# Substitutions in a nanobody directed at the toxin RelE

The target is the bacterial addiction module toxin RelE.

Target sequence: MPVMLPVVFSPAARTEFFEAADWYEARGPGLGARFSSDADALVSRIAERPHQFPRIRQEIRRAVLQKFPYALYFRITPQAVHVIACFHASRNPRRWHERA

Starting nanobody, numbered sequentially along its chain: QVQLQESGGGLVQPGGSLRLSCAASGFIDLLDLMYWVRQAPEKGLEWVSTINLVGGDTYYKDSVKGRFTVSRDNAKNTLYLQMNSLKPEDAAQYYCAAGSGRNRRVSEYRGQGTQVTVSS

Folding the sequences together gives this model.
């Protein structure tokens, strides 16, 4: 029986996510909703196949949004997928995102 | 530091067209978005259009959708706003703006603006 684990955001990750969405929304009505939709799609992919995302250190895995230069950082436990951070990719993604 | 310089404003009759340009220079690799805002006399700043530099998606205020097109020229680091079927209510000072989000800081830039006048 495939049982998808719930995906839970830590308080810090939730705050980071909403701050990013608000930043986008202030610069174009609906743009924050697009950010949130991209993140929701990514959360669904994480829930379906959490182990296909690469570890960046120890048990922490990284998943990058498709249309926005943000990543979700998470760890997997038997009970849940825990998203611990929602961070900007730390540089303008123009070059490496365009080529990836 | 990013510098933005708008050009292409002018006087046009209703129904006419203009193309605004926004030349970007400096540390432009840091930018996530570029967008156009405008300010008419006796009004506040009004959002017009945004381009997400990651992926290239574009967004428009409803009242300009279908008449305005935002685009970019990667070789020249220049953003354009093609404005067709101009109306008197489009008359304003148009500003190009750009920004990037960072974990602890947000960087925002805006040019000096270019005037668009629409008169019969």
């Amino acid at each position: 029986m495939p049982v998808m684990l719930p995906v839970v955001f830590s308080p810090a990750a939730r705050t980071e996510f909403f701050e990013a969405a608000d930043w986008y929304e202030a610069r174009g009505p609906g743009l924050g909703a697009r950010f949130s939709s991209d993140a929701d799609a990514l959360v669904s992919r994480i829930a379906e196949r959490p182990h296909q995302f690469p570890r960046i250190r120890q048990e922490i895995r990284r998943a990058v949004l498709q249309k926005f230069p943000y990543a979700l950082y998470f760890r997997i436990t038997p009970q849940a997928v825990h998203v611990i951070a929602c961070f900007h990719a730390s540089r303008n993604p123009r070059r490496w995102h365009e080529r990836a | 530091q990013v510098q933005l310089q708008e050009s292409g404003g002018g006087l046009v009759q209703p129904g006419g067209s203009l193309r605004l340009s926004c030349a970007a220079s400096g540390f432009i690799d840091l930018l996530d978005l570029m967008y156009w805002v405008r300010q008419a006399p006796e009004k506040g700043l009004e959002w017009v259009s945004t381009i997400n530099l990651v992926g290239g998606d574009t967004y428009y205020k409803d009242s300009v959708k279908g008449r305005f097109t935002v685009s970019r020229d990667n070789a020249k680091n220049t953003l354009y706003l093609q404005m067709n079927s101009l109306k008197p209510e489009d008359a304003a000072q148009y500003y190009c703006a750009a920004g990037s989000g960072r974990n602890r800081r947000v960087s925002e830039y805006r040019g000096q603006g270019t005037q668009v006048t629409v008169s019969s």

All structures and binding outcomes described here are computed from models of the complex, not measured.

## CDR1 and its neighbouring loops

In terms of predicted binding, Y35V is a step backward from the starting design, which remains the current lead. Binder Y35, in CDR1, rests against target R27, whereas the valine candidate cannot be placed reliably on RelE. A short, branched side chain probably cannot supply the surface that the ring offers the arginine.

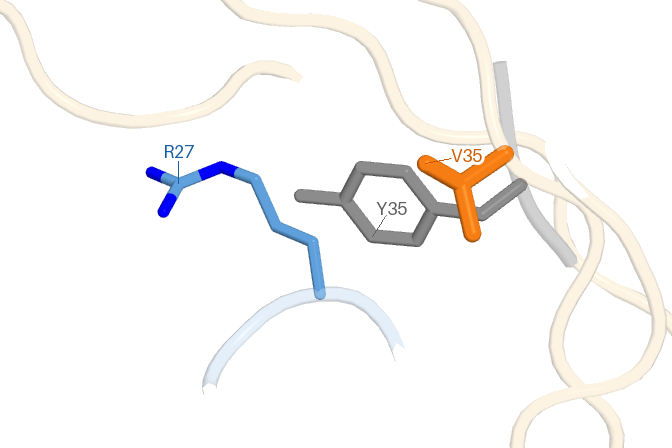
Y35V beside target R27, with the old side chain in gray, the new one in orange and the target in blue. Throughout, dashed lines are the polar contacts of just the one model drawn; the discussion ignores those that don't recur across predictions.

The D32I candidate's affinity is estimated to be far lower than that of the current lead. Binder D32, also in CDR1, lies against target P69 and H88 and hydrogen bonds to the histidine. Isoleucine cannot form that side-chain bond, which may be why no dependable complex emerges.

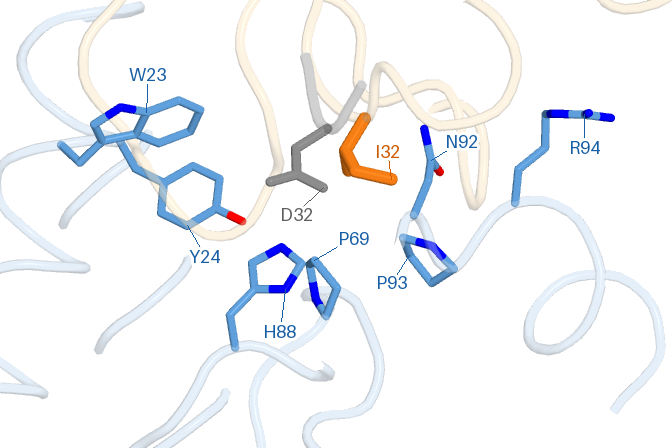
D32I laid onto the earlier pose, with target residues including P69, H88 and R94.

N103M is predicted to be about equivalent to the current lead and is not kept. Binder N103, in CDR3, touches target F87. The methionine finds no lasting partner, while binder R102 gains a contact with target H88. Either the F87 contact contributes little or the new one offsets its loss.

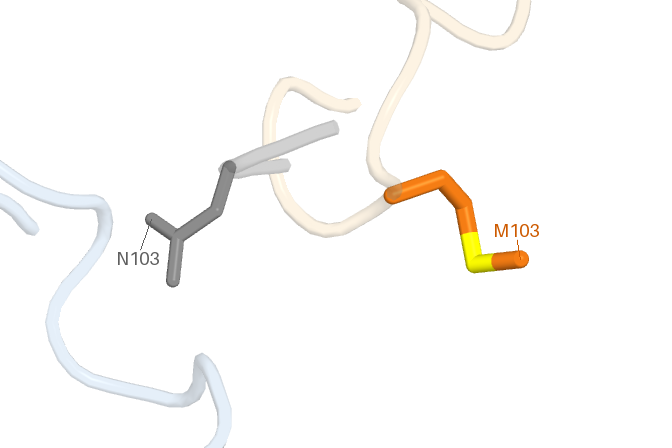
N103M with the old binder laid onto the new pose and no target residue near enough to draw.

With D32Y applied, binding is expected to be greatly reduced. The model again fails to settle once the aspartate that bonds to target H88 is gone. Tyrosine can form hydrogen bonds yet fails as isoleucine does, suggesting that the site needs aspartate's small size, its charge or both.

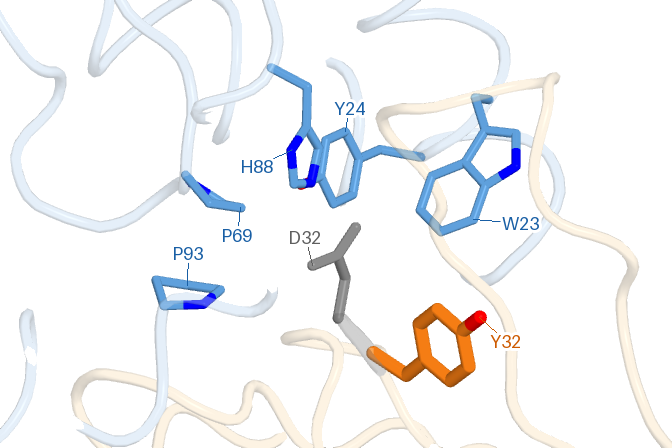
D32Y laid onto the earlier pose, with target residues including Y24, P69 and H88.

As a result of T50W, much of the predicted affinity is lost. Binder T50, in CDR2, hydrogen bonds to the backbone of target R27 and sits against target L31. Tryptophan removes the hydroxyl and probably overfills this space, and the candidate has no well-defined binding mode.

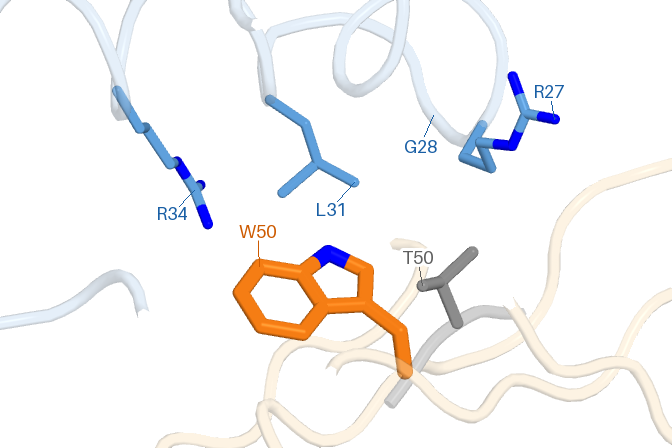
T50W with target R27, G28, L31 and R34.

## CDR3 and the target helix around W23

The V106Y candidate is expected to bind more tightly than the current lead, and replaces it. Both valine and tyrosine lean on target W23, but the binder shifts and its N103 leaves target F87. An aromatic ring may cover the tryptophan better than valine does, although the movement makes the cause uncertain.

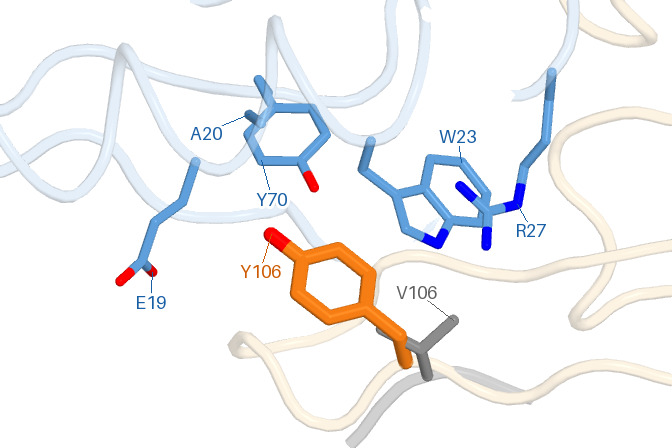
V106Y with target E19, A20, W23, R27 and Y70.

In modelled binding, R102P is neither a gain nor a loss, and the arginine stays. Binder R102 contacts target H88, whereas proline meets target E19, A20 and W23 and makes a backbone hydrogen bond to target Y70. In the shifted pose, binder D32 also touches target W23 and bonds to target Y24, and binder L33 reaches target L31. A more extensive set of contacts therefore need not improve the prediction.

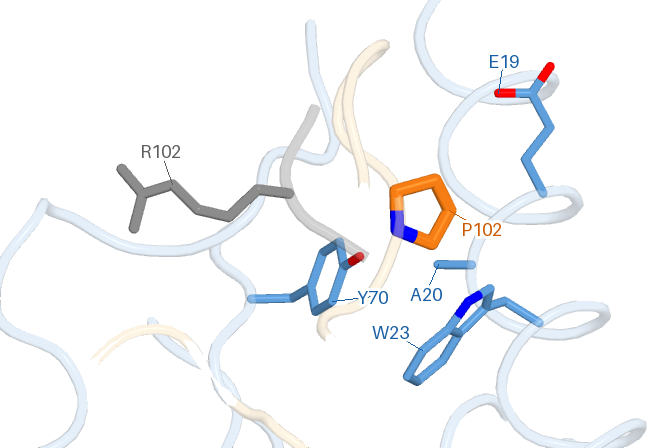
R102P with target E19, A20, W23 and Y70, the old binder laid onto the new pose.

The affinity of E108D is estimated to be higher than that of the current lead, and the substitution is carried forward. Binder E108 hydrogen bonds to target W23 and lies along target R27, forming a salt bridge with it. Aspartate keeps only the salt bridge, while binder Y106 gains a hydrogen bond to the backbone of target A20. The shorter acid may preserve the charge pair while letting CDR3 sit more comfortably on the helix.

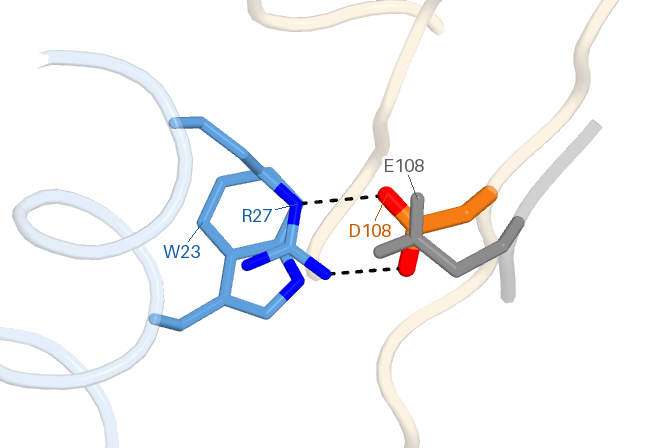
E108D with target W23 and R27.

Against the current lead, G99M is computed to bind far more weakly. Binder G99 only grazes target W23, and with methionine there the complex is poorly defined. Glycine may matter because it leaves room for the tryptophan or permits a backbone shape that CDR3 needs.

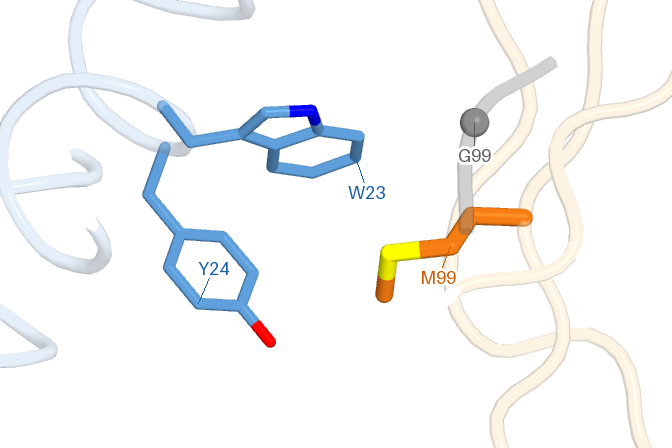
G99M with target W23 and Y24.

With S100N applied, predicted binding is maintained, and the current lead stands. Either residue only brushes target W23, but the pose changes. Binder G101 gains a backbone hydrogen bond to target Y70, binder R104 settles against target E19 and W23, and binder Y106 loses its contacts with target A20 and W23. These exchanges appear to cancel.

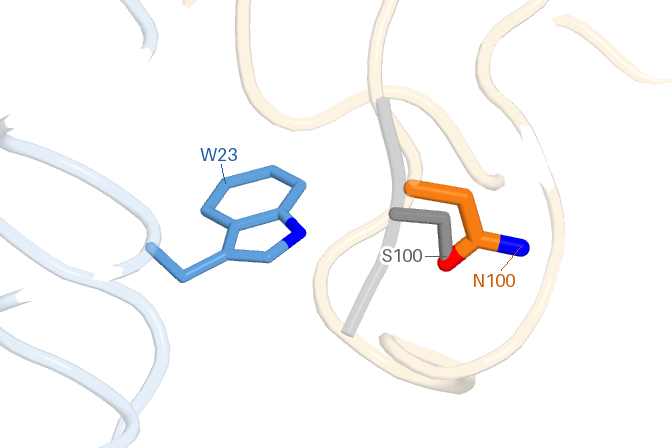
S100N beside target W23.

## CDR2 and the target loop around K67

V54Y brings a gain in predicted affinity, and this candidate becomes the current lead. Binder V54 contacts target K67 and P69, and tyrosine extends that coverage to target F68. The broad ring plausibly suits the nonpolar surface formed by the lysine's carbon chain, the phenylalanine and the proline. The gain comes even though binder Y106 loses its hydrogen bond to target A20.

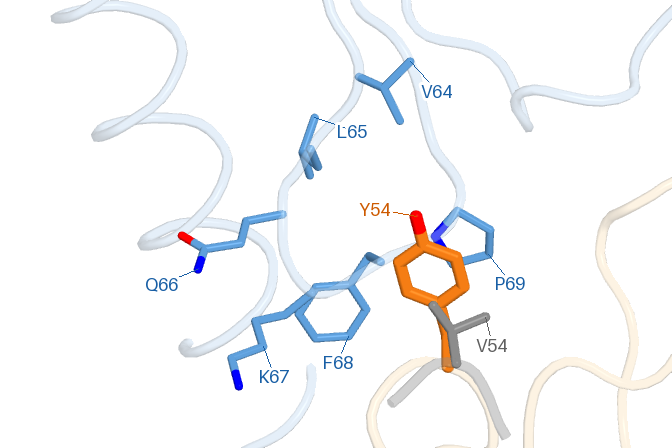
V54Y with target residues V64 through P69.

The Y54G candidate is expected to bind far less tightly than the current lead. Glycine gives up the tyrosine's contacts with target K67, F68 and P69 and makes no stable ones of its own. This supports a role for side-chain packing here, although added loop flexibility could also contribute.

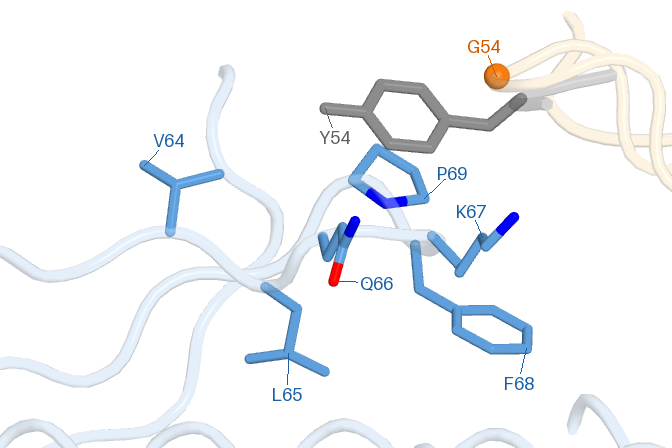
Y54G with target residues V64 through P69.

For predicted binding, D57F is a large step backward, and the candidate's placement is uncertain. Binder D57 makes only marginal contact with target K67 in the current lead, but forms salt bridges with target R34 and K67 in the starting design. A bulky, uncharged ring is probably a poor replacement for an acid near these basic residues.

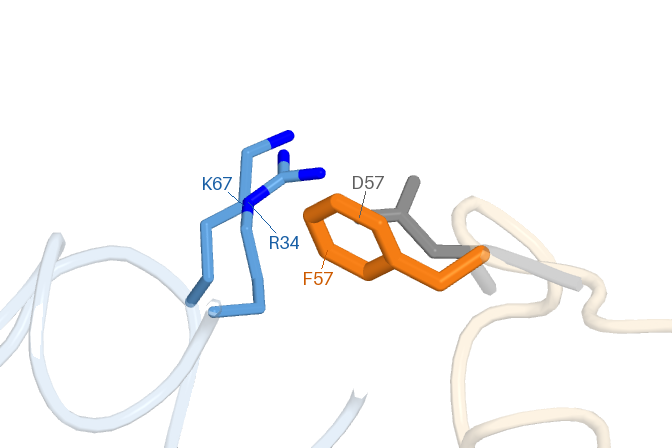
D57F laid onto the earlier pose, with target R34 and K67.

## Central and peripheral positions across the CDRs

The L33D candidate's affinity is estimated to be far below that of the current lead. Binder L33, in CDR1, nestles among target W23, Y24 and R27, whereas aspartate yields no trustworthy arrangement. Burying a charge beside the aromatic rings likely costs more than pairing with the arginine could repay.

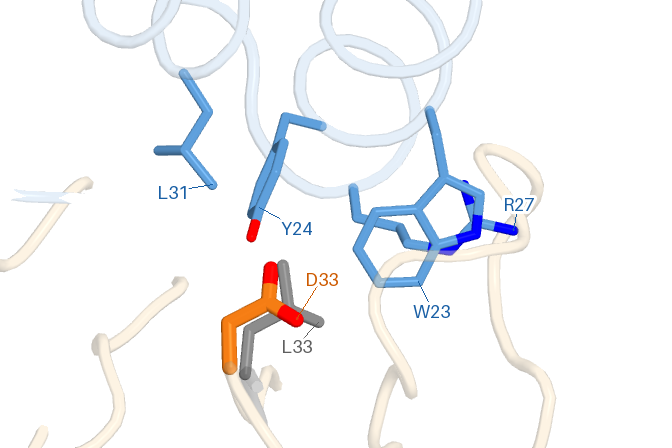
L33D laid onto the earlier pose, with target W23, Y24, R27 and L31.

R104E is computed to be on a par with the current lead and is not adopted. Neither arginine nor glutamate at this CDR3 position engages RelE consistently in these models, which may explain why reversing the charge matters so little.

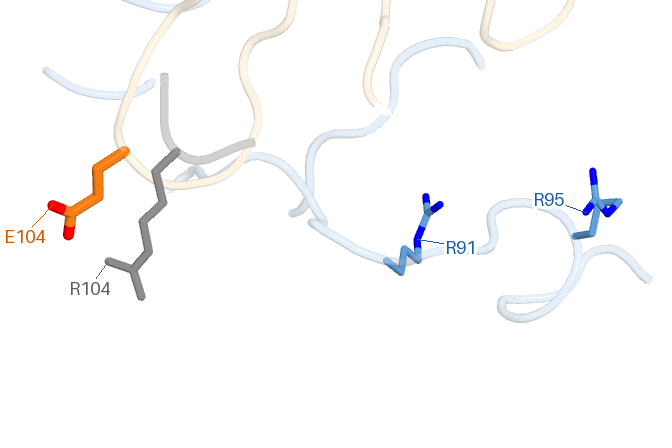
R104E with target R91 and R95.

With Y54W in place, binding is predicted to hold steady, and tyrosine is retained. Tryptophan covers the same target residues, K67, F68 and P69. This CDR2 position seems to reward a large aromatic face, with no particular need for the tyrosine hydroxyl.

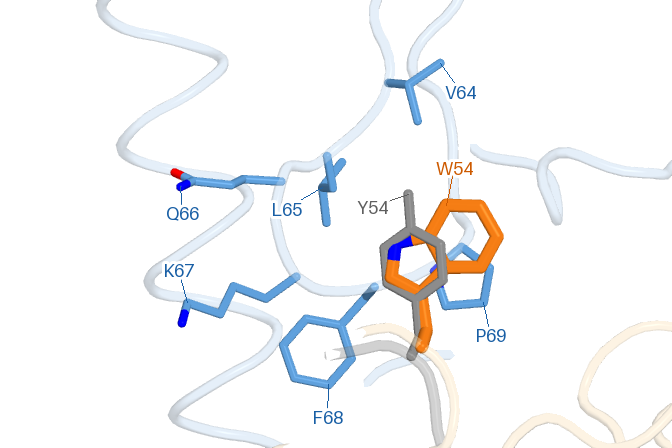
Y54W with target residues V64 through P69.

As a result of R104D, modelled affinity is neither gained nor lost, so the arginine remains. Like the residue it replaces, aspartate has no persistent target partner. Neither acid appears to profit from the arginines near the target's C terminus.

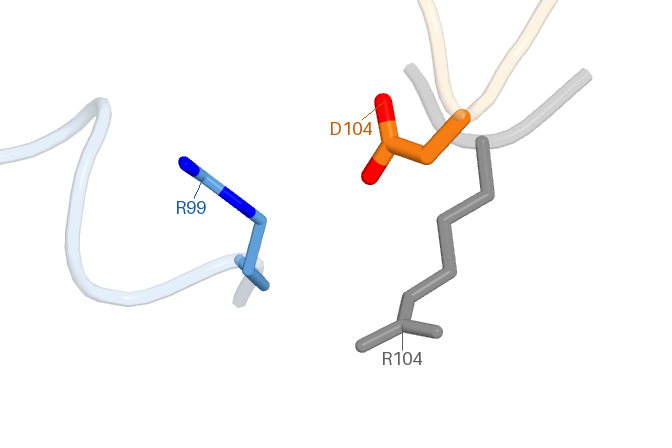
R104D with target R99, the old binder laid onto the new pose.

The G99I candidate is predicted to bind much less tightly than the current lead. Where glycine skims target W23, isoleucine leaves the binder without a reliable docking position. Both flexible methionine and branched isoleucine fare badly, consistent with a constraint on space or backbone shape.

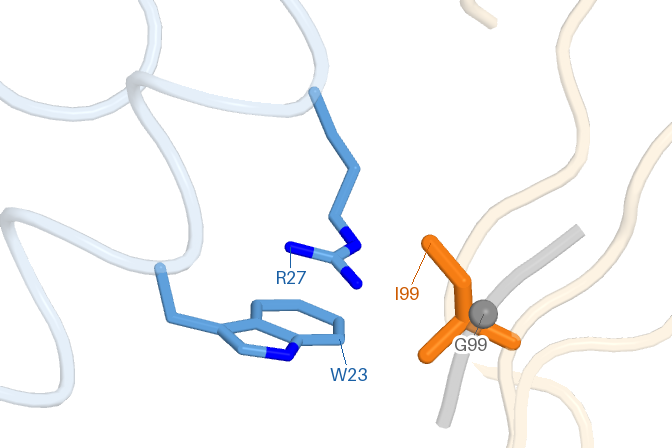
G99I with target W23 and R27.

In terms of predicted binding, G55S improves on the current lead and is kept. Binder G55, in CDR2, has no regular contact with RelE, whereas serine rests against target K67. The small side chain may extend the surface presented by neighbouring Y54, or steady the loop.

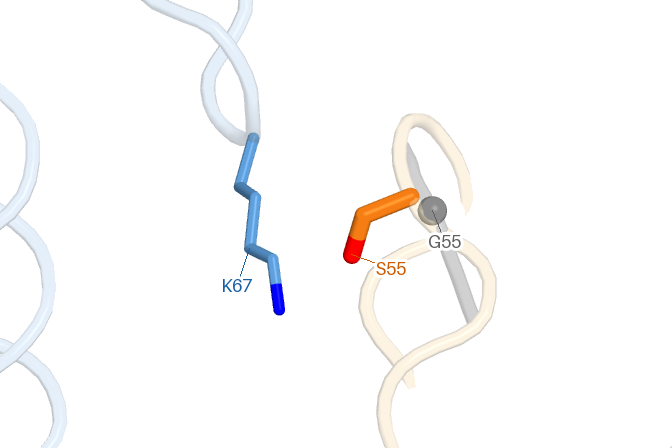
G55S beside target K67.

## The interface as a whole

The best candidate combines V54Y, G55S, V106Y and E108D. Its complex is modelled with confidence, and its predicted binding is far better than that of the starting design.

Final sequence: QVQLQESGGGLVQPGGSLRLSCAASGFIDLLDLMYWVRQAPEKGLEWVSTINLYSGDTYYKDSVKGRFTVSRDNAKNTLYLQMNSLKPEDAAQYYCAAGSGRNRRYSDYRGQGTQVTVSS

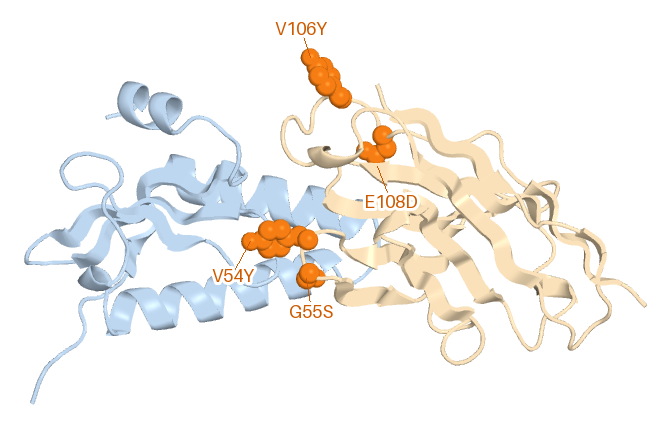
The final complex, with RelE in pale blue, the nanobody in pale orange and the side chains that differ from the start as orange spheres.

Along the target stretch from W23 to R34, the predictions favor nonpolar packing bordered by polar anchors. Binder L33 supplies a hydrophobic side chain, Y35 and Y59 supply rings, W47 and the compact T50 hydrogen bond to the backbone of target R27, and a short acid at binder position 108 pairs with that arginine. At the target loop from K67 to P69, they favor a large aromatic at binder position 54, serine at 55 and an acid at 57, with binder N52 bonding to the target backbone. Beside target H88, they favor aspartate at binder position 32.

CDR3 is less clear-cut. Tyrosine is preferred to valine at binder position 106, although it is not among the final model's steady contacts. Binder positions 100, 102, 103 and 104 tolerate the substitutions tried, but R104 forms a salt bridge with target E19 and a hydrogen bond with target Y70 in the final complex, so its tolerance may not carry over.

In the binder, the predictions argue against bulky residues at 32, 50, 57 and 99, an acid at 33, and replacing the rings at 35 and 54 with small residues.